A minibinder against a molybdopterin synthase sulfur carrier subunit

The surface covered by this binder was a patch of strands and loops, largely hydrophobic but with a few polar and positively charged side chains. It belonged to the molybdopterin synthase sulfur carrier subunit from Planctomycetota, and the 79-residue binder lay against it with its second and third helices. All structures and binding outcomes here were computed, and none was measured.

Target sequence: MGRVADEGIMLQVKLFAQARQLAGSTQIELPWSDGQNVSRLKTELGQRCPALVPLIPSLLVAINNVYAANEAEIRCSDEVACFPPVSGG

Starting binder: SRRAEVRRAFERFFRENRDSFRRLLRRNAGREGLGKFYFTVILRFKLEHRGEFDDDDITFLIAFFSENFAEFKALLLAD

Predicted starting complex, target first:
């Protein structure tokens, strides 16, 4: 069970390809709190799933199927997906 | 096969959106921007085919597009 700092809300984070393989799961639940953003999400992913740590600096994050930079805010109702970086590119 | 269906759908989708993707590629031509281009193409495919292909299909597509990325880029620039 993840701990939410403010409101007890859990964010579902979908994992694809290498991220899914390293995590051993198709998705991970992470706590959500007001002011959550992609940068914090990546930190919490690494804490929840240490196997993902080497991938995290290059991990691509989408919010509602749109590319999201590290500063992008995440609302409690958002769909979040993580893709591995482009191979060789 | 299922993988062949995903490949054909993506190839059609890519061709149908060639002009849009050419503009997107040019805006993201730098090393850091190619990741954004690649990701945006996959996300648009995923959204357009919502309900038709599942997350396992998208995982396969990620590998396919990545392995053939140079070829897909060339299709945008050759024309």

Round 1. The first mutation was Phe39→Val, in the binder's second helix, where the phenylalanine had rested against target Leu60, Val61, Ala62, Tyr67 and Phe83. It was expected to improve binding greatly, and it was carried forward. Valine kept Leu60, Tyr67 and Phe83, and binder Ser66 gained a hydrogen bond to target Ser87, although some other contacts disappeared. The smaller hydrophobic side chain may have let the helices settle more comfortably.

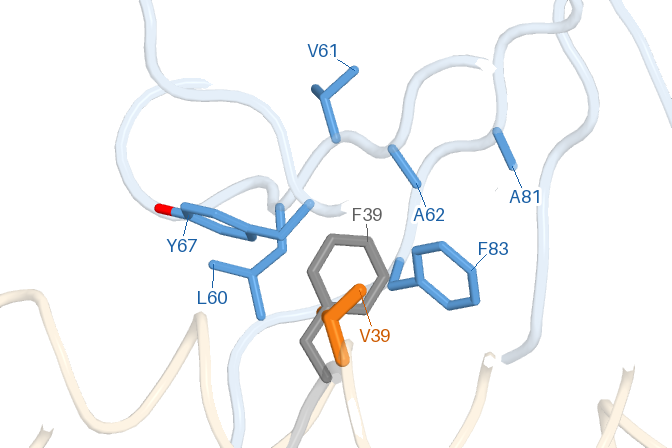
Binder Phe39→Val near target Leu60, Tyr67 and Phe83, with the old side chain gray, the new one orange and target residues blue. Dashes in these pictures mark polar contacts in a single prediction; a bond that most other predictions lack is treated as absent in the text.

Round 2. Ala70→Asn changed a third-helix residue that had no steady contact with the target. The prediction was a probable wash, and the mutation was left behind. Asparagine only grazed target Gly88, apparently too far out to matter.

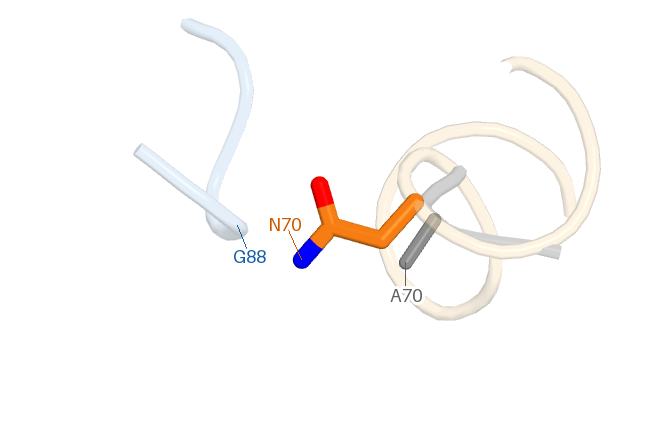
Binder Ala70→Asn beside target Gly88.

Round 3. Asp55→Trp replaced a third-helix aspartate that formed a salt bridge with target Lys14 and leaned on Phe16. The variant was predicted to bind far less tightly than the best design so far. Tryptophan touched both residues but could not pair with the lysine's charge. Binder Ile58 also lost target Phe16, and binder Thr59 traded target Ala17 for Arg20, suggesting that the bulky ring disturbed its neighbors.

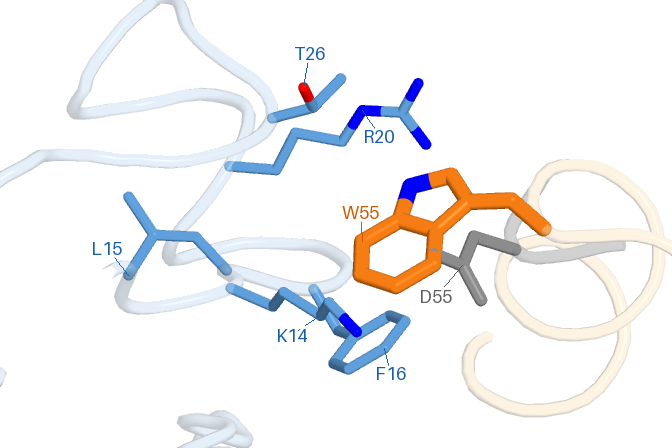
Binder Asp55→Trp with target Lys14, Phe16 and Arg20.

Round 4. Leu43→Phe enlarged a second-helix residue lying against target Asn65, Val66 and Phe83. Upon this mutation, the modelled complex formed less readily. The ring reached target Ala62 but gave up Val66, and binder Val39 lost target Phe83. A rigid aromatic group probably fitted this space less well.

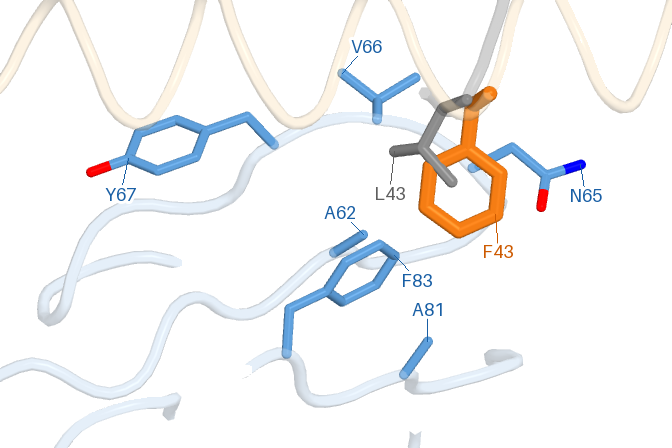
Binder Leu43→Phe among target Ala62, Asn65, Val66 and Phe83.

Round 5. Asp55→Ser returned to the aspartate that engaged target Lys14 and Phe16. In the prediction, the binder bearing it fell far short of the best design so far. Serine hydrogen-bonded to target Arg20 but held neither original partner. With a large and a small replacement both failing, the lost salt bridge was the likeliest common cause.

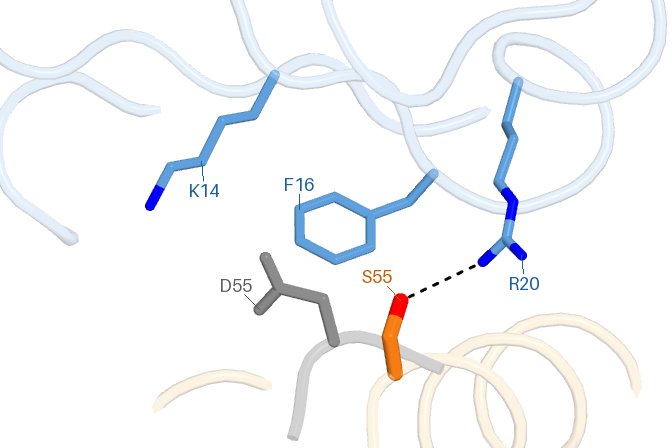
Binder Asp55→Ser with target Lys14, Phe16 and Arg20.

Round 6. Gly35→Val and Phe69→Leu came together. The glycine, in the second helix, had just brushed target Leu60 and Tyr67, while the phenylalanine, in the third, had rested on target Val86. The binder's computed hold on the target was far weaker. No reliable bound arrangement emerged, so there were no new contacts to read, and neither mutation could be singled out.

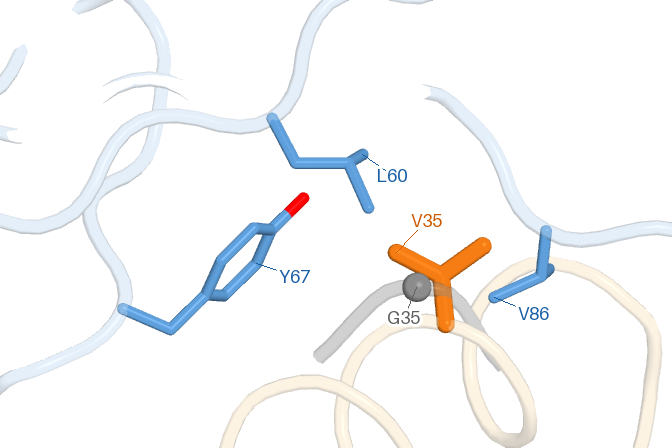
Binder Gly35→Val near target Leu60, Tyr67 and Val86.

Round 7. Phe69→Tyr added a hydroxyl to the ring that sat on target Val86. This was expected to weaken binding. Tyrosine kept Val86 and reached Gly89, while binder Leu43 lost target Val66. The hydroxyl showed no hydrogen bond to the target, so it may have brought a polar group into the interface without compensation.

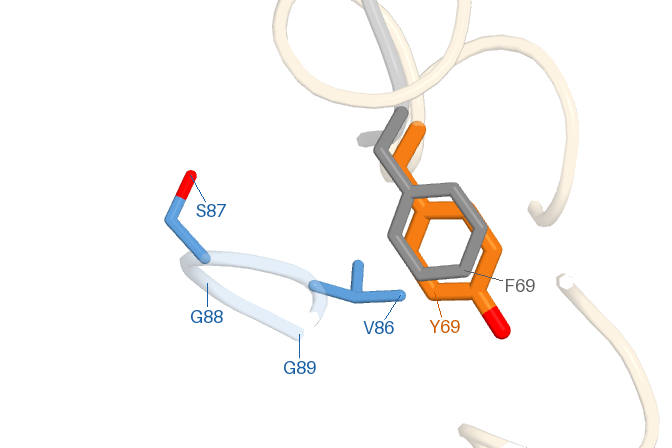
Binder Phe69→Tyr beside target Val86 and Gly89.

Round 8. Gly35→Phe put a ring where the binder had only skimmed target Leu60 and Tyr67. The computed verdict was a probable impairment, and a large one. Phenylalanine contacted both residues and Val86, and binder Glu32 picked up target Tyr67. However, binder Leu43 lost target Val66, and binder Ser66 lost its hydrogen bond to target Ser87. The ring plausibly acted as a wedge where glycine had allowed a close approach.

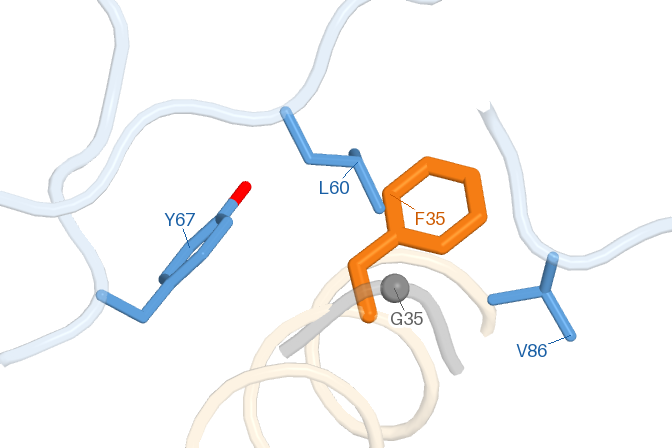
Binder Gly35→Phe with target Leu60, Tyr67 and Val86.

Round 9. Phe69→Glu exchanged the ring on target Val86 for an acid. This variant was predicted to bind much less tightly than the best design so far. Glutamate made only glancing contact with target Val86 and Ser87. A charged group was presumably a poor substitute for a broad nonpolar face against valine.

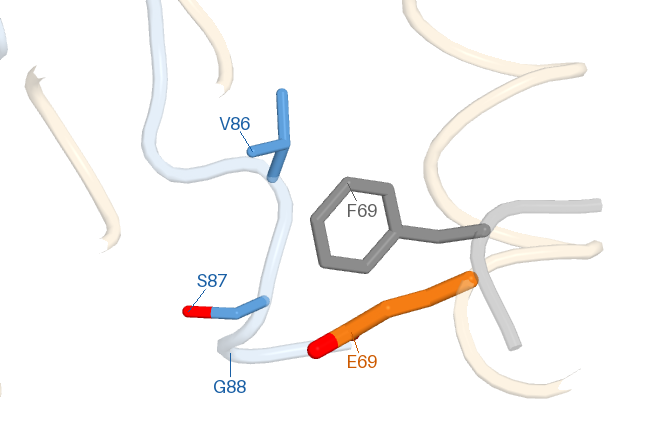
Binder Phe69→Glu near target Val86 and Ser87.

Round 10. Thr59→Asp altered a third-helix residue that touched target Ala17 and hydrogen-bonded to its backbone. Upon this mutation, the modelled complex formed more readily, and the variant became the best design so far. Aspartate kept the backbone bond, lay against target Phe16 and Arg20, and made a salt bridge with that arginine. Binder Lys46 also regained a hydrogen bond to target Asn65. Bridging the backbone and Arg20 with one short side chain probably explained the gain.

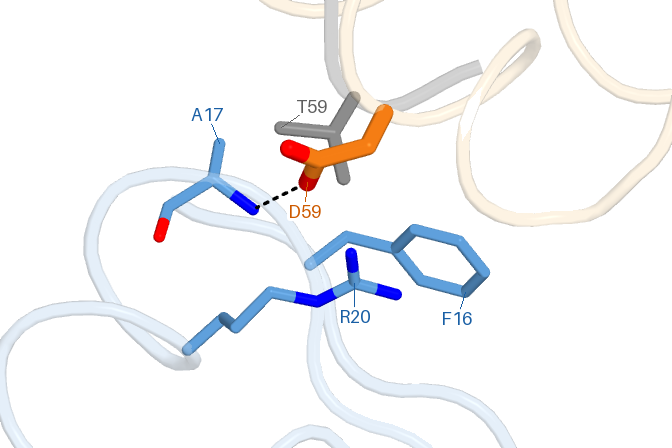
Binder Thr59→Asp with target Phe16, Ala17 and Arg20.

Round 11. Arg27→Ala, in the first helix, and Ala63→Thr, in the third, changed two residues without steady target contacts. The binder bearing both was predicted to perform like the best design so far, and neither was kept. Position 27 stayed out of the interface, and the threonine scarcely reached target Ala17, so both seemed peripheral.

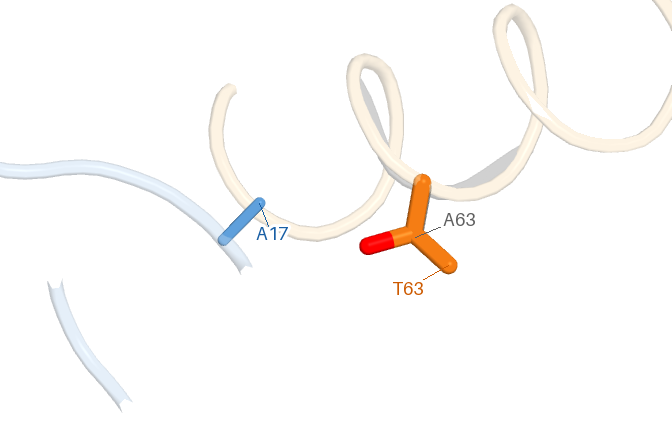
Binder Ala63→Thr beside target Ala17.

Round 12. Tyr38→Arg replaced a second-helix ring that lay across target Leu60 and Val86. The binder's predicted hold was weaker. Arginine merely brushed target Val86 and Gly89. Binder Leu43 gained contacts, but binder Val39 lost target Tyr67 and binder Phe69 lost target Val86. The tyrosine had probably supported a hydrophobic cluster that a flexible, charged chain could not maintain.

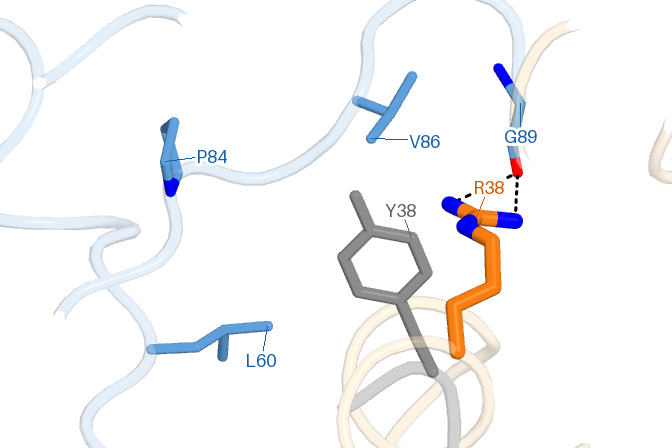
Binder Tyr38→Arg near target Leu60, Val86 and Gly89.

Round 13. Ala70→Asn was tried again, now with Asp59 in the binder, and the alanine still had no steady partner. It was expected to leave binding about as it was. Asparagine found no lasting contact either, and the alanine stayed.

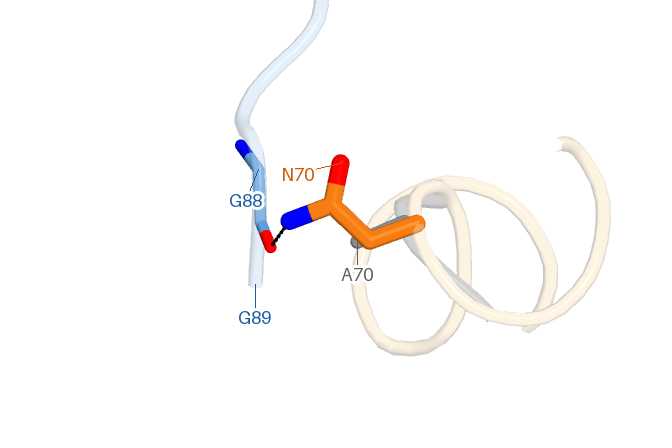
Binder Ala70→Asn near target Gly88 and Gly89.

Round 14. Asp56→Ser removed a third-helix acid that formed a salt bridge with target Arg20. The prediction was little or no change, and the mutation was not adopted. Serine had no steady target contact. Binder Asp59 still paired with Arg20, which may have made a second salt bridge dispensable.

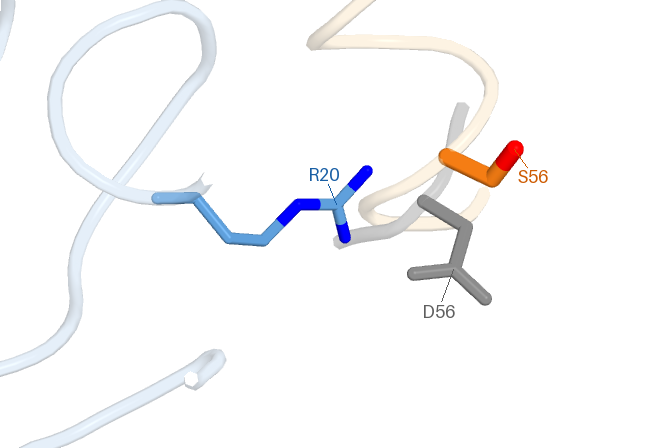
Binder Asp56→Ser with target Arg20.

Round 15. Leu43→Glu placed an acid where leucine now touched target Asn65 and Val66. The variant was predicted to bind about as well as the best design so far, and leucine was retained. Glutamate lay against target Ala62 and Asn65 and hydrogen-bonded to the latter, while binder Lys46 lost its own bond to that asparagine. One polar contact seemed to replace another, at a site that accepted a flexible acid better than a ring.

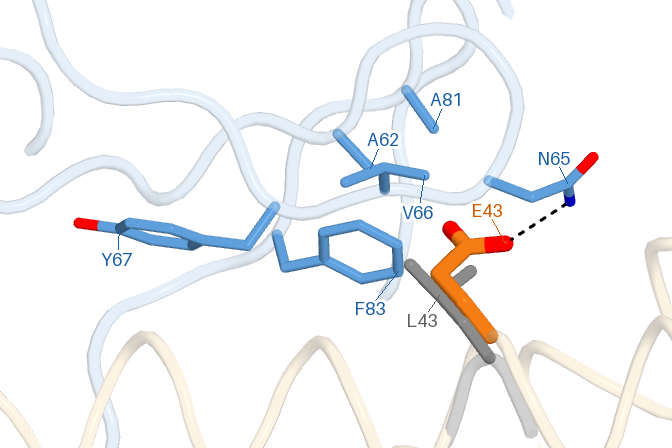
Binder Leu43→Glu among target Ala62, Asn65 and Val66.

Round 16. Ile62→Val and Ser66→Asn arrived together in the third helix. Isoleucine had rested on target Phe16 and Phe83, and serine by now only grazed target Ser87. With both mutations, the modelled complex formed more readily, and this became the best design so far. Valine kept both phenylalanines and added target Ala17 and Pro84. Asparagine hydrogen-bonded to target Ser87 and to the backbone of Pro85 and Ser87. A closer fit and an amide suited to exposed loop backbone could each have helped, but neither mutation was tested alone.

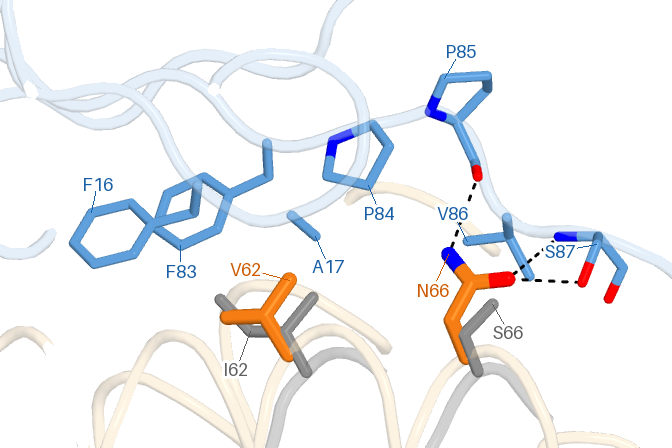
Binder Ile62→Val and Ser66→Asn with target Phe16, Ala17, Phe83, Pro84, Pro85 and Ser87.

Round 17. Asp56→Glu and Phe69→Glu changed the binder residues that paired with target Arg20 and rested on target Val86, respectively. The binder bearing them was predicted to underperform the best design so far. Both glutamates kept those partners, but binder Asn66 lost its bonds to the backbone of target Pro85 and Ser87, and binder Val62 lost target Phe16. Round 9 made position 69 the likelier cause, though this pair could not settle it.

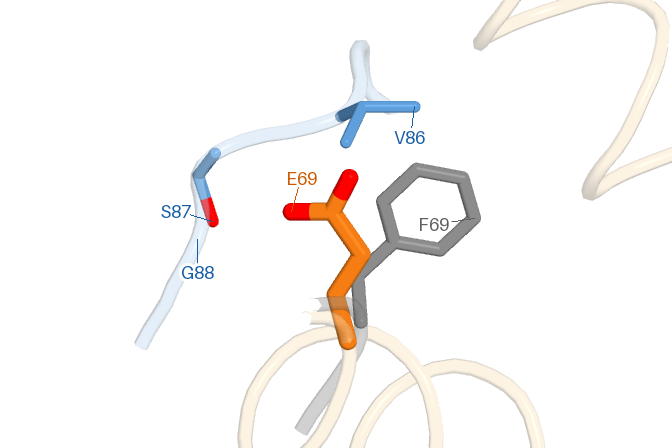
Binder Phe69→Glu beside target Val86 and Ser87.

Round 18. Asp59→Asn neutralized the residue that linked the backbone of target Ala17 with the side chain of Arg20. The computed hold was essentially unchanged, and aspartate stayed. Asparagine kept the backbone bond, touched target Phe16 and hydrogen-bonded to Arg20. The benefit at this position therefore seemed to depend more on shape and hydrogen bonding than on charge.

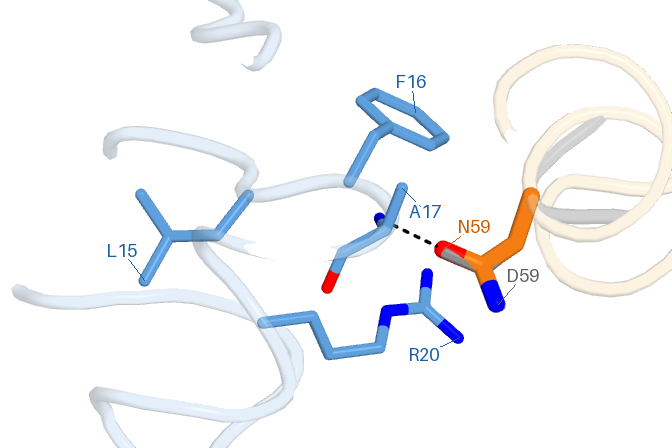
Binder Asp59→Asn with target Phe16, Ala17 and Arg20.

Round 19. Asp59→Tyr and Phe69→Leu replaced the binder's link to target Ala17 and Arg20 along with its ring on target Val86. The pair was expected to weaken binding greatly. Leucine still touched Val86, and tyrosine lay against target Phe16 and Arg20, but the backbone bond and salt bridge at position 59 were gone. Binder Asp55 also lost its packing against target Lys14 and Phe16. Those losses offered a plausible reason, although the leucine could have contributed.

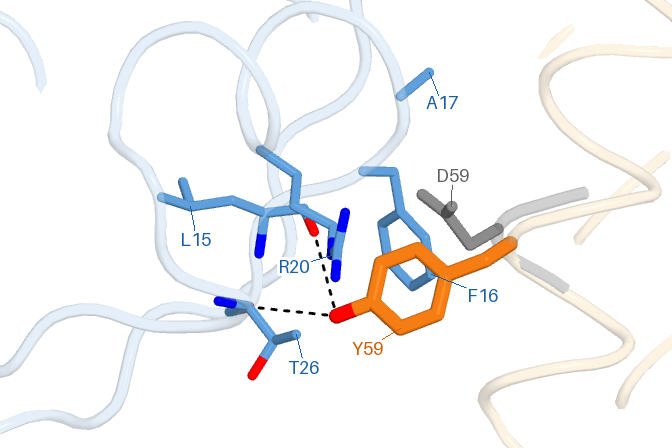
Binder Asp59→Tyr with target Phe16, Ala17 and Arg20.

The best design overall came from round 16 and carried Phe39→Val, Thr59→Asp, Ile62→Val and Ser66→Asn. It had a confidently modelled interface and was predicted to bind far better than the starting design.

Final binder: SRRAEVRRAFERFFRENRDSFRRLLRRNAGREGLGKFYVTVILRFKLEHRGEFDDDDIDFLVAFFNENFAEFKALLLAD

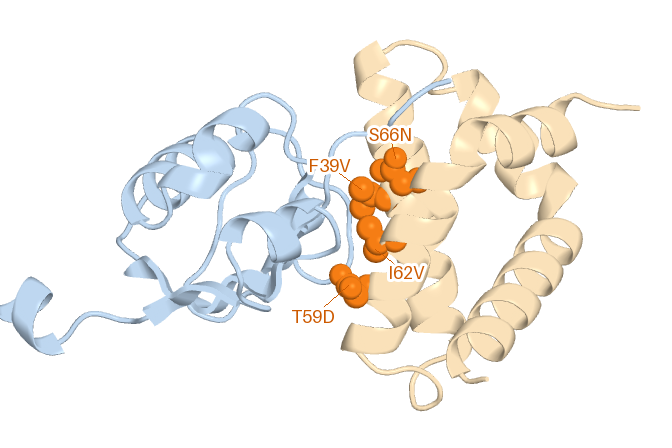
The final complex, with the target pale blue, the binder pale orange and the side chains that differ from the start as orange spheres.

So what did this target want from a binder? At the hydrophobic center, the predictions favored compact side chains: valine at binder position 39 against target Leu60, Tyr67 and Phe83, and valine at 62 against target Phe16 and Phe83. Around target Val86, they favored keeping the binder's aromatic Tyr38 and Phe69, with glycine at 35 leaving room.

At the edges, they favored short polar side chains: aspartate at binder position 55 for target Lys14, aspartate or asparagine at 59 for target Ala17 and Arg20, and asparagine at 66 for the target loop at Pro85 and Ser87. The support for Val62 and Asn66 applied only to the pair. Binder positions 27, 56, 63 and 70 appeared more forgiving, and 43 accepted leucine or glutamate.

The predictions argued against bulky rings at binder positions 35, 39 and 43, charges at 38 and 69, a hydroxyl on the ring at 69, and giving up the acid at 55.